The target is mitochondrial GTP:AMP phosphotransferase from Protostomia.

Target sequence: MLPKKLIRAVILGPPASGKGTISNRISKQFNLKHLSAGDLLRSQIALETSAGMQAQKYIEKGNLVPDIVVVELISNELKELEKNGWVLDGYPRTIVQAKDLVKNYKIDAAICLDVPDDEIISRISGRWLHMPSGRVYNTEWNPPLIHGFDDPTGEPLIQRPDDHPGVIKRRLENYHRNMESILRMFYEEGILYKFRGRETNALWPLIKDQFNNIIKND

Starting sequence of the 91-residue minibinder: MSKEEVFEMLEEVFDQFFELLDDYFEDNEEEDEEEKAKKLKENFEMFYKVLEGIYIKLKESGNFAGAKVVEEMMELIKYQLRLFDAFERLQ

Predicted structure:
Amino acid sequence: MLPKKLIRAVILGPPASGKGTISNRISKQFNLKHLSAGDLLRSQIALETSAGMQAQKYIEKGNLVPDIVVVELISNELKELEKNGWVLDGYPRTIVQAKDLVKNYKIDAAICLDVPDDEIISRISGRWLHMPSGRVYNTEWNPPLIHGFDDPTGEPLIQRPDDHPGVIKRRLENYHRNMESILRMFYEEGILYKFRGRETNALWPLIKDQFNNIIKND
Amino acid sequence: MSKEEVFEMLEEVFDQFFELLDDYFEDNEEEDEEEKAKKLKENFEMFYKVLEGIYIKLKESGNFAGAKVVEEMMELIKYQLRLFDAFERLQ
Repeated sequence: MLPKKLIRAVILGPPASGKGTISNRISKQFNLKHLSAGDLLRSQIALETSAGMQAQKYIEKGNLVPDIVVVELISNELKELEKNGWVLDGYPRTIVQAKDLVKNYKIDAAICLDVPDDEIISRISGRWLHMPSGRVYNTEWNPPLIHGFDDPTGEPLIQRPDDHPGVIKRRLENYHRNMESILRMFYEEGILYKFRGRETNALWPLIKDQFNNIIKND
Repeated sequence: MSKEEVFEMLEEVFDQFFELLDDYFEDNEEEDEEEKAKKLKENFEMFYKVLEGIYIKLKESGNFAGAKVVEEMMELIKYQLRLFDAFERLQ
């Protein structure tokens, strides 16, 4: 039998756009490793790699981690996956990161979730969490039975510190500013696929069909 | 210092970290609860470390009102992590 092709994709989109859900569906549907930039960062820190320890020092001082350190963190993890297909969400977030990624790997697709800002703000503003179980509630679409409390356990729900409306707006502005050049680069490479919509479940069939086309044409 | 002003300061540092760390919480309904809980715990542990760094930075700059707001966020996260540890022992 012919060897299975190693498909590599990145998922781009603003905060709360459904990148994780889409990445997980791609991973399951197409048998790819699902990689999150956050997981990779935490793994490097936990393993106490040189890059992980450097990143931790910046974090402990409340400082930004330089792009070169972030690139090294991601590269260290991706080197362990040379024989795998994967879908990566949360990276790249800068043009430096994007250029390094395409220089070192053949990227088959950049999937961009084009969710309107007002939908993002709505999603985050109503989001509440039960941390021990990972359950997520939304005050408008998936409210708990008793306001402020987790349905199975009765324990209090919380919001993340960064789910504050002022923070959300700033994050969206930064996303749009940083992504302009990245999206243009992927467009010029002929691998950018944008999907505009307000509902993840409406976008998924379109994304799935596009991914099938990419696999057929490889 | 208002909560809004503290959040603005948090954004200058968080933009990089929270954008890198954030996407588990939104729509990943297809992961099982154990995996979601593990990822959420690791995320909160990282949030705590980021807040700790900002707390120290605010104290060193003399912004004690801001440091107090951040400290309160840290205590909420610490409480949640203790609940996770208790929940895990019952499993």

Every structure and every effect on binding described here comes from computation, not experiment.

Is Tyr24Ile bad news for binding, given that this tyrosine in the binder's first helix has no steady contact with the target? No, it is predicted to be good news, and the design becomes the baseline. Ile24 only grazes the target's Arg42, but the pose shifts: the binder's Asp23 trades its salt bridge with target Lys19 for one with Arg93, and binder Glu26 takes over Lys19. The gain may come from this resettling.

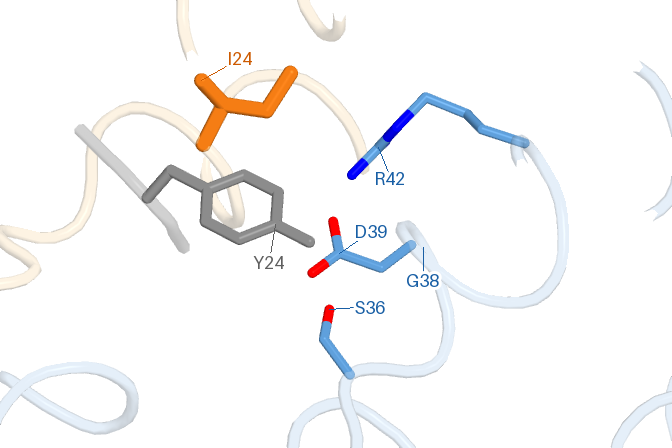
Tyr24Ile near target Ser36, Gly38, Asp39 and Arg42, with the old side chain gray, the new one orange and the target's residues blue. Here and below, any dashes link polar atoms that lie close in one sampled model; only those that persist from model to model count as bonds in the text.

The binder's Asp27, in a loop, hydrogen-bonds through its backbone to target Thr21. Does Asp27Asn leave affinity intact? Yes, computed affinity is about the same, and the baseline stays. Asn27 rests against target Gly20 instead, and the lost charge seems to matter little.

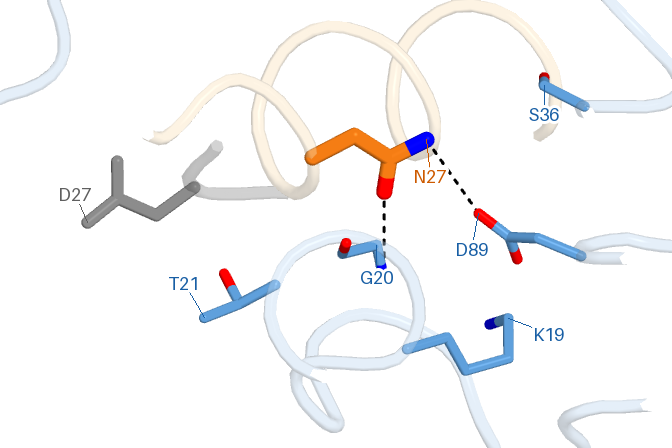
Asp27Asn near target Gly20 and Thr21, with the old binder laid onto the new pose.

In the binder's second helix, Val50 lies against target Ile59 and Gly62. Does Val50Gln improve affinity? Yes, predicted affinity improves greatly, and this becomes the baseline. Gln50 keeps both contacts and adds a hydrogen bond to the backbone of target Asn63. Glutamine probably suits the spot because its stem can pack while its amide reaches a polar partner.

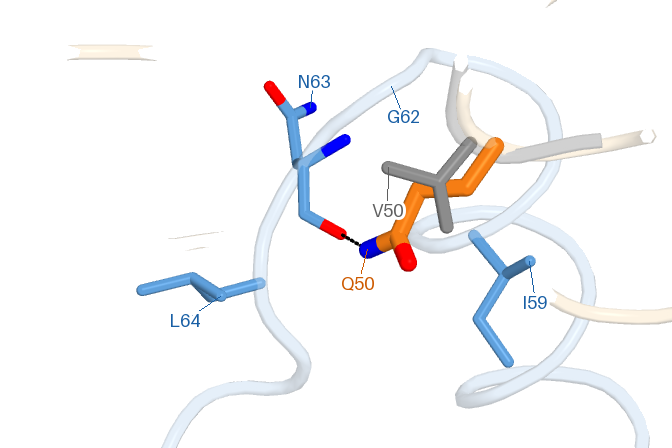
Val50Gln beside target Ile59, Gly62, Asn63 and Leu64.

The binder's Asp23 pairs with target Arg93, though close to the like-charged Asp89, and its Phe44, in the second helix, leans on target Met131. Does Asp23Gly/Phe44Asp tend to improve or spoil binding? In the prediction it spoils it badly, and both replacements are dropped. Gly23 has no steady contact, and Asp44 scarcely reaches Met131. A lost salt bridge, a helix loosened by glycine and a charge beside a greasy side chain could each contribute.

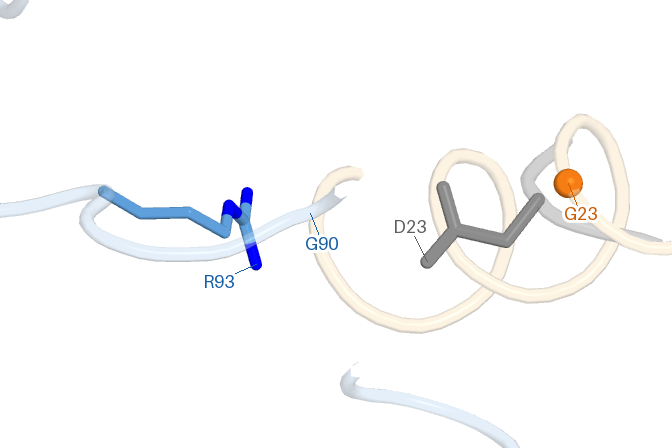
Asp23Gly, one of the two replacements, near target Gly90 and Arg93.

Does Phe18Glu/Phe44Ile bind more tightly than the baseline, where the first-helix Phe18 sits against target Asp162 and Phe44 against Met131? No, modelled binding is far weaker, so neither is kept. The binder takes a different pose, with Glu18 bridging to target Lys19 near the like-charged Asp89, and Ile44 making no steady contact. The two rings may have helped seat the binder, but their shares cannot be separated.

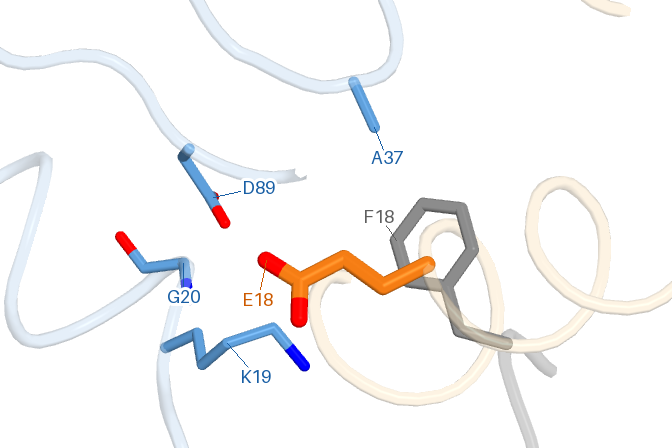
Phe18Glu near target Lys19 and Asp89, with the old binder laid onto the new pose.

Phe87, in the binder's third helix, covers target His130, Pro132 and Ser133. Does the Phe87Arg design retain less affinity than the baseline? Yes, it is predicted to retain less and is set aside. Arg87 touches only Pro132, which suggests that a flat ring covers this patch better than a flexible, charged chain.

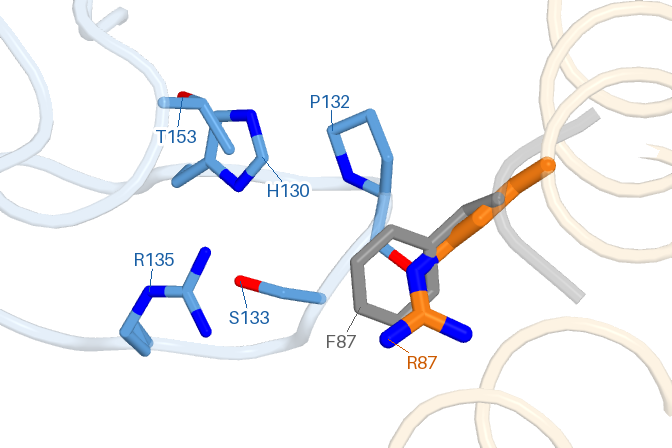
Phe87Arg beside target His130, Pro132 and Ser133.

Is Leu40Phe bad news, when this leucine in the binder's second helix only brushes target Met131, Ser133 and Gly134? Yes, computed binding falls sharply, and the leucine stays. Phe40 does settle against Met131 and Gly134, but the binder's Phe25 loses its contact with Gly134, and its Lys36 loses a hydrogen bond to that residue's backbone. The larger ring appears to displace useful neighbors.

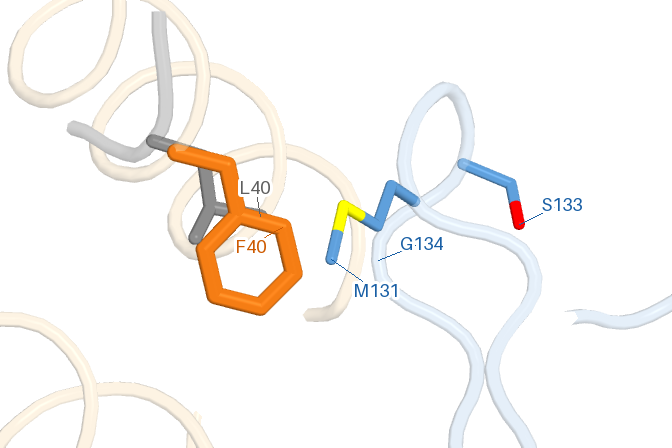
Leu40Phe beside target Met131, Ser133 and Gly134.

The binder's Met46, also in the second helix, nestles against target Leu41 and Arg42. Does Met46Gln leave affinity intact? No, predicted affinity drops, and the baseline holds. Gln46 hydrogen-bonds to target Gln56 but gives up both packing contacts. Unlike at position 50, glutamine here gains its bond at the expense of packing, apparently a poor trade.

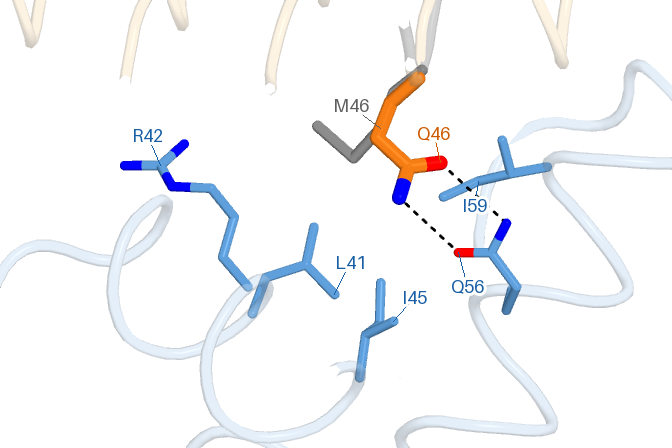
Met46Gln among target Leu41, Arg42, Ile45, Gln56 and Ile59.

Does Leu21Tyr improve affinity, in place of a first-helix leucine that hardly touches target Arg160? No, modelled affinity drops steeply, and the replacement is discarded. Tyr21 presses against target Gly38 and Leu41. Although some new contacts form, the binder's Asp15 and Asp23 lose their salt bridges to target Arg170 and Arg93, and its Lys36 lets go of Gly134. The added bulk probably nudges the helix out of place.

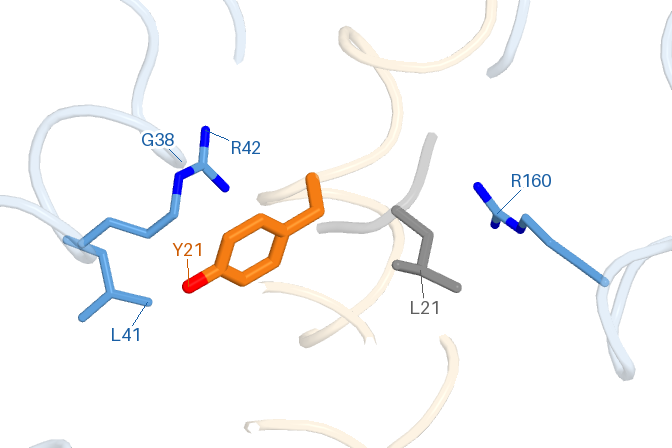
Leu21Tyr among target Gly38, Leu41, Arg42 and Arg160.

Phe84, in the binder's third helix, rests on target Met131 and Pro132. Does Phe84Met tend to improve or spoil binding? The prediction suggests neither, so the baseline is unchanged. Met84 keeps both contacts, implying that a sizeable hydrophobic side chain is enough here.

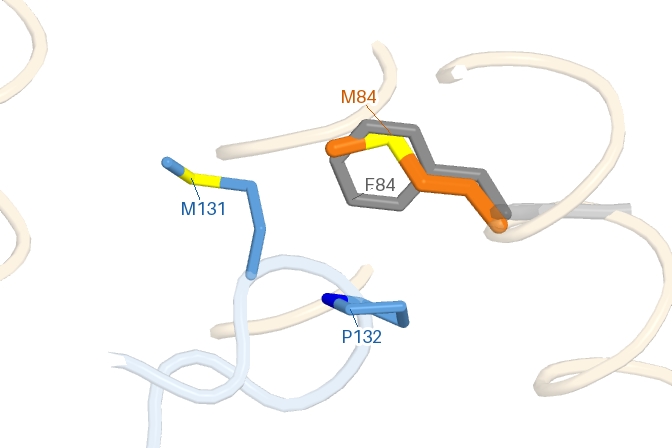
Phe84Met against target Met131 and Pro132.

Does the Phe44Met design, which changes only the binder's ring lying on target Met131, bind more tightly than the baseline? No, binding is predicted to be weaker, and Phe44 stays. Met44 still contacts Met131, while the neighboring binder Asn43 loses its hold on target Arg42. A rigid ring may fit here better than a flexible chain. That would agree with the designs carrying aspartate or isoleucine at 44, though each had a second replacement.

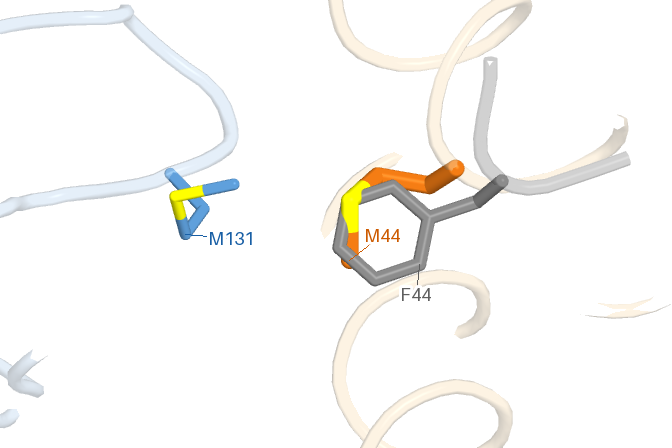
Phe44Met against target Met131.

The binder's Ile24 makes only glancing contact with target Arg42. Does Ile24Thr retain less affinity than the baseline? Yes, computed affinity is lower, and isoleucine is kept. Thr24 touches Arg42 just as lightly, so direct contact does not explain the result, although the binder's Phe25 and Lys36 both lose target Gly134. Since tyrosine also fares worse, a medium-sized nonpolar residue may position the helix best.

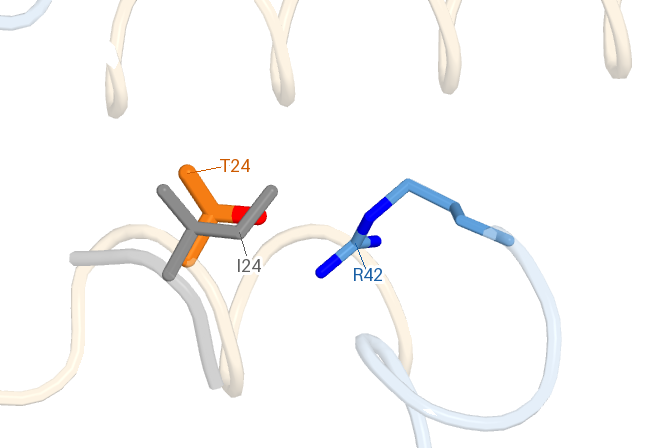
Ile24Thr near target Arg42.

At the end of the binder's first helix, Glu26 lies against target Ala16, hydrogen-bonds to its backbone and forms a salt bridge with Lys19. Is Glu26Ser bad news for binding? Yes, the predicted loss is large, and the design is dropped. It cannot be placed on the target with confidence, so its contacts are unknown. Loops rich in glycine and flanked by lysine often cradle phosphate, and a carboxylate plausibly fills that role here in a way neutral serine cannot.

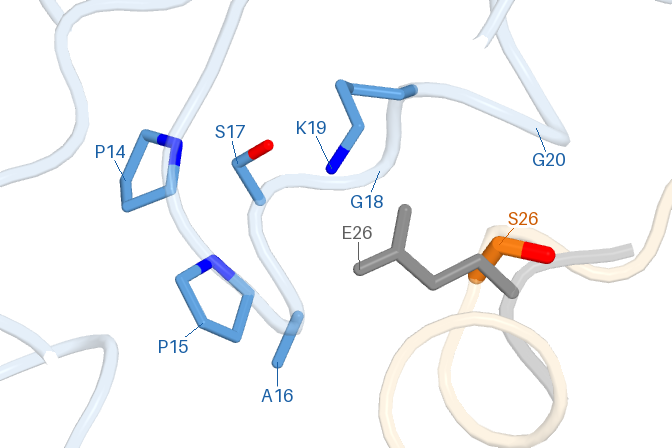
Glu26Ser near the target stretch from Pro14 to Gly20, with the variant laid onto the earlier design's pose.

In the current baseline, the binder's Asp27 only skims target Gly20, Asn24 and His34. Does Asp27Gln leave affinity intact? Yes, modelled affinity is essentially unchanged, and the aspartate remains. Gln27 lightly touches target Asn24, His34 and Ser36. As with asparagine, the side chain at this loop position seems to contribute little.

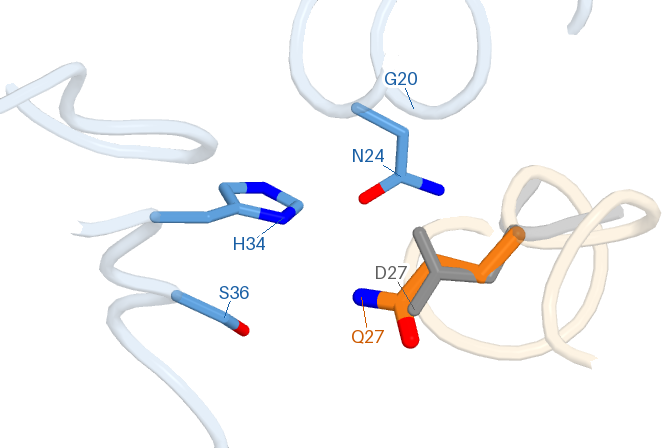
Asp27Gln near target Gly20, Asn24, His34 and Ser36.

The binder's Asp23 bridges to target Arg93 near Asp89, while its Glu26 holds target Ala16 and Lys19. Does Asp23Glu/Glu26Asp, which lengthens one acid and shortens the other, improve affinity? Yes, predicted affinity improves, and both replacements enter the baseline. Glu23 keeps the Arg93 bridge, no longer sits close to Asp89, and hydrogen-bonds to target Ser36 and the backbone of Gly38. Asp26 keeps the Ala16 and Lys19 contacts and adds backbone hydrogen bonds with target Gly20 and Thr21. The shorter acid may draw the binder's backbone into the loop while the longer one reaches new partners, but neither can be credited alone.

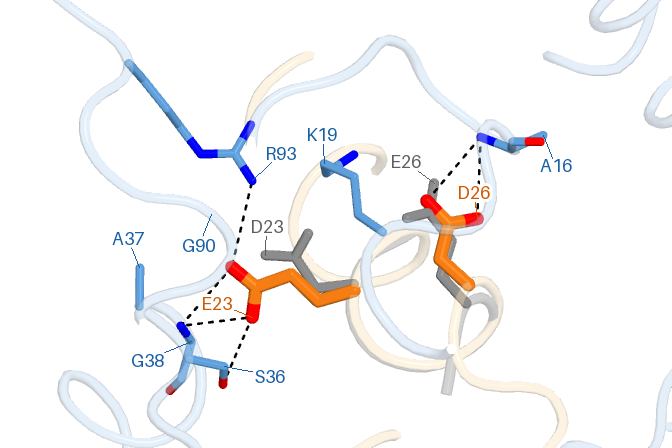
Asp23Glu/Glu26Asp among target Ala16, Lys19, Ser36, Gly38 and Arg93.

The best design overall carries Asp23Glu/Tyr24Ile/Glu26Asp/Val50Gln. It is predicted to bind far better than the starting design, with a confidently modelled interface.

Final sequence: MSKEEVFEMLEEVFDQFFELLDEIFDDNEEEDEEEKAKKLKENFEMFYKQLEGIYIKLKESGNFAGAKVVEEMMELIKYQLRLFDAFERLQ

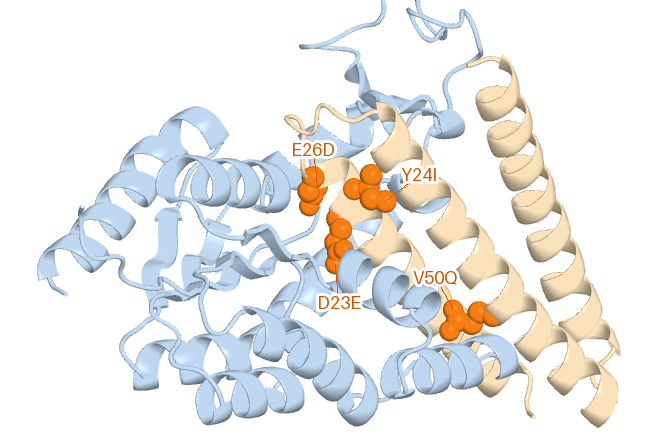
The whole final complex, with the target pale blue, the binder pale orange and the side chains that differ from the start as orange spheres.

What, then, does this target want? The predictions favor an acidic face on the binder's first helix, above all a carboxylate at 26 for target Lys19 and the loop around Ala16. The best pairing tried is Asp26 with Glu23, which reaches target Arg93, Ser36 and Gly38. The binder's Glu11, Asp15, Glu19 and Asp22 also meet target arginines, though they were never varied. At binder position 50, glutamine is favored, packing on target Ile59 and Gly62 while bonding to the Asn63 backbone.

The predictions also favor hydrophobic cover for the target stretch from His130 to Ser133, with phenylalanine at binder positions 44 and 87 and phenylalanine or methionine at 84. Methionine suits binder position 46 and isoleucine suits 24, while 27 accepts aspartate, asparagine or glutamine. They weigh against aromatic bulk at 21, 24 and 40, against losing the acid at 26, and against polar replacements that give up packing, as at 46 and 87.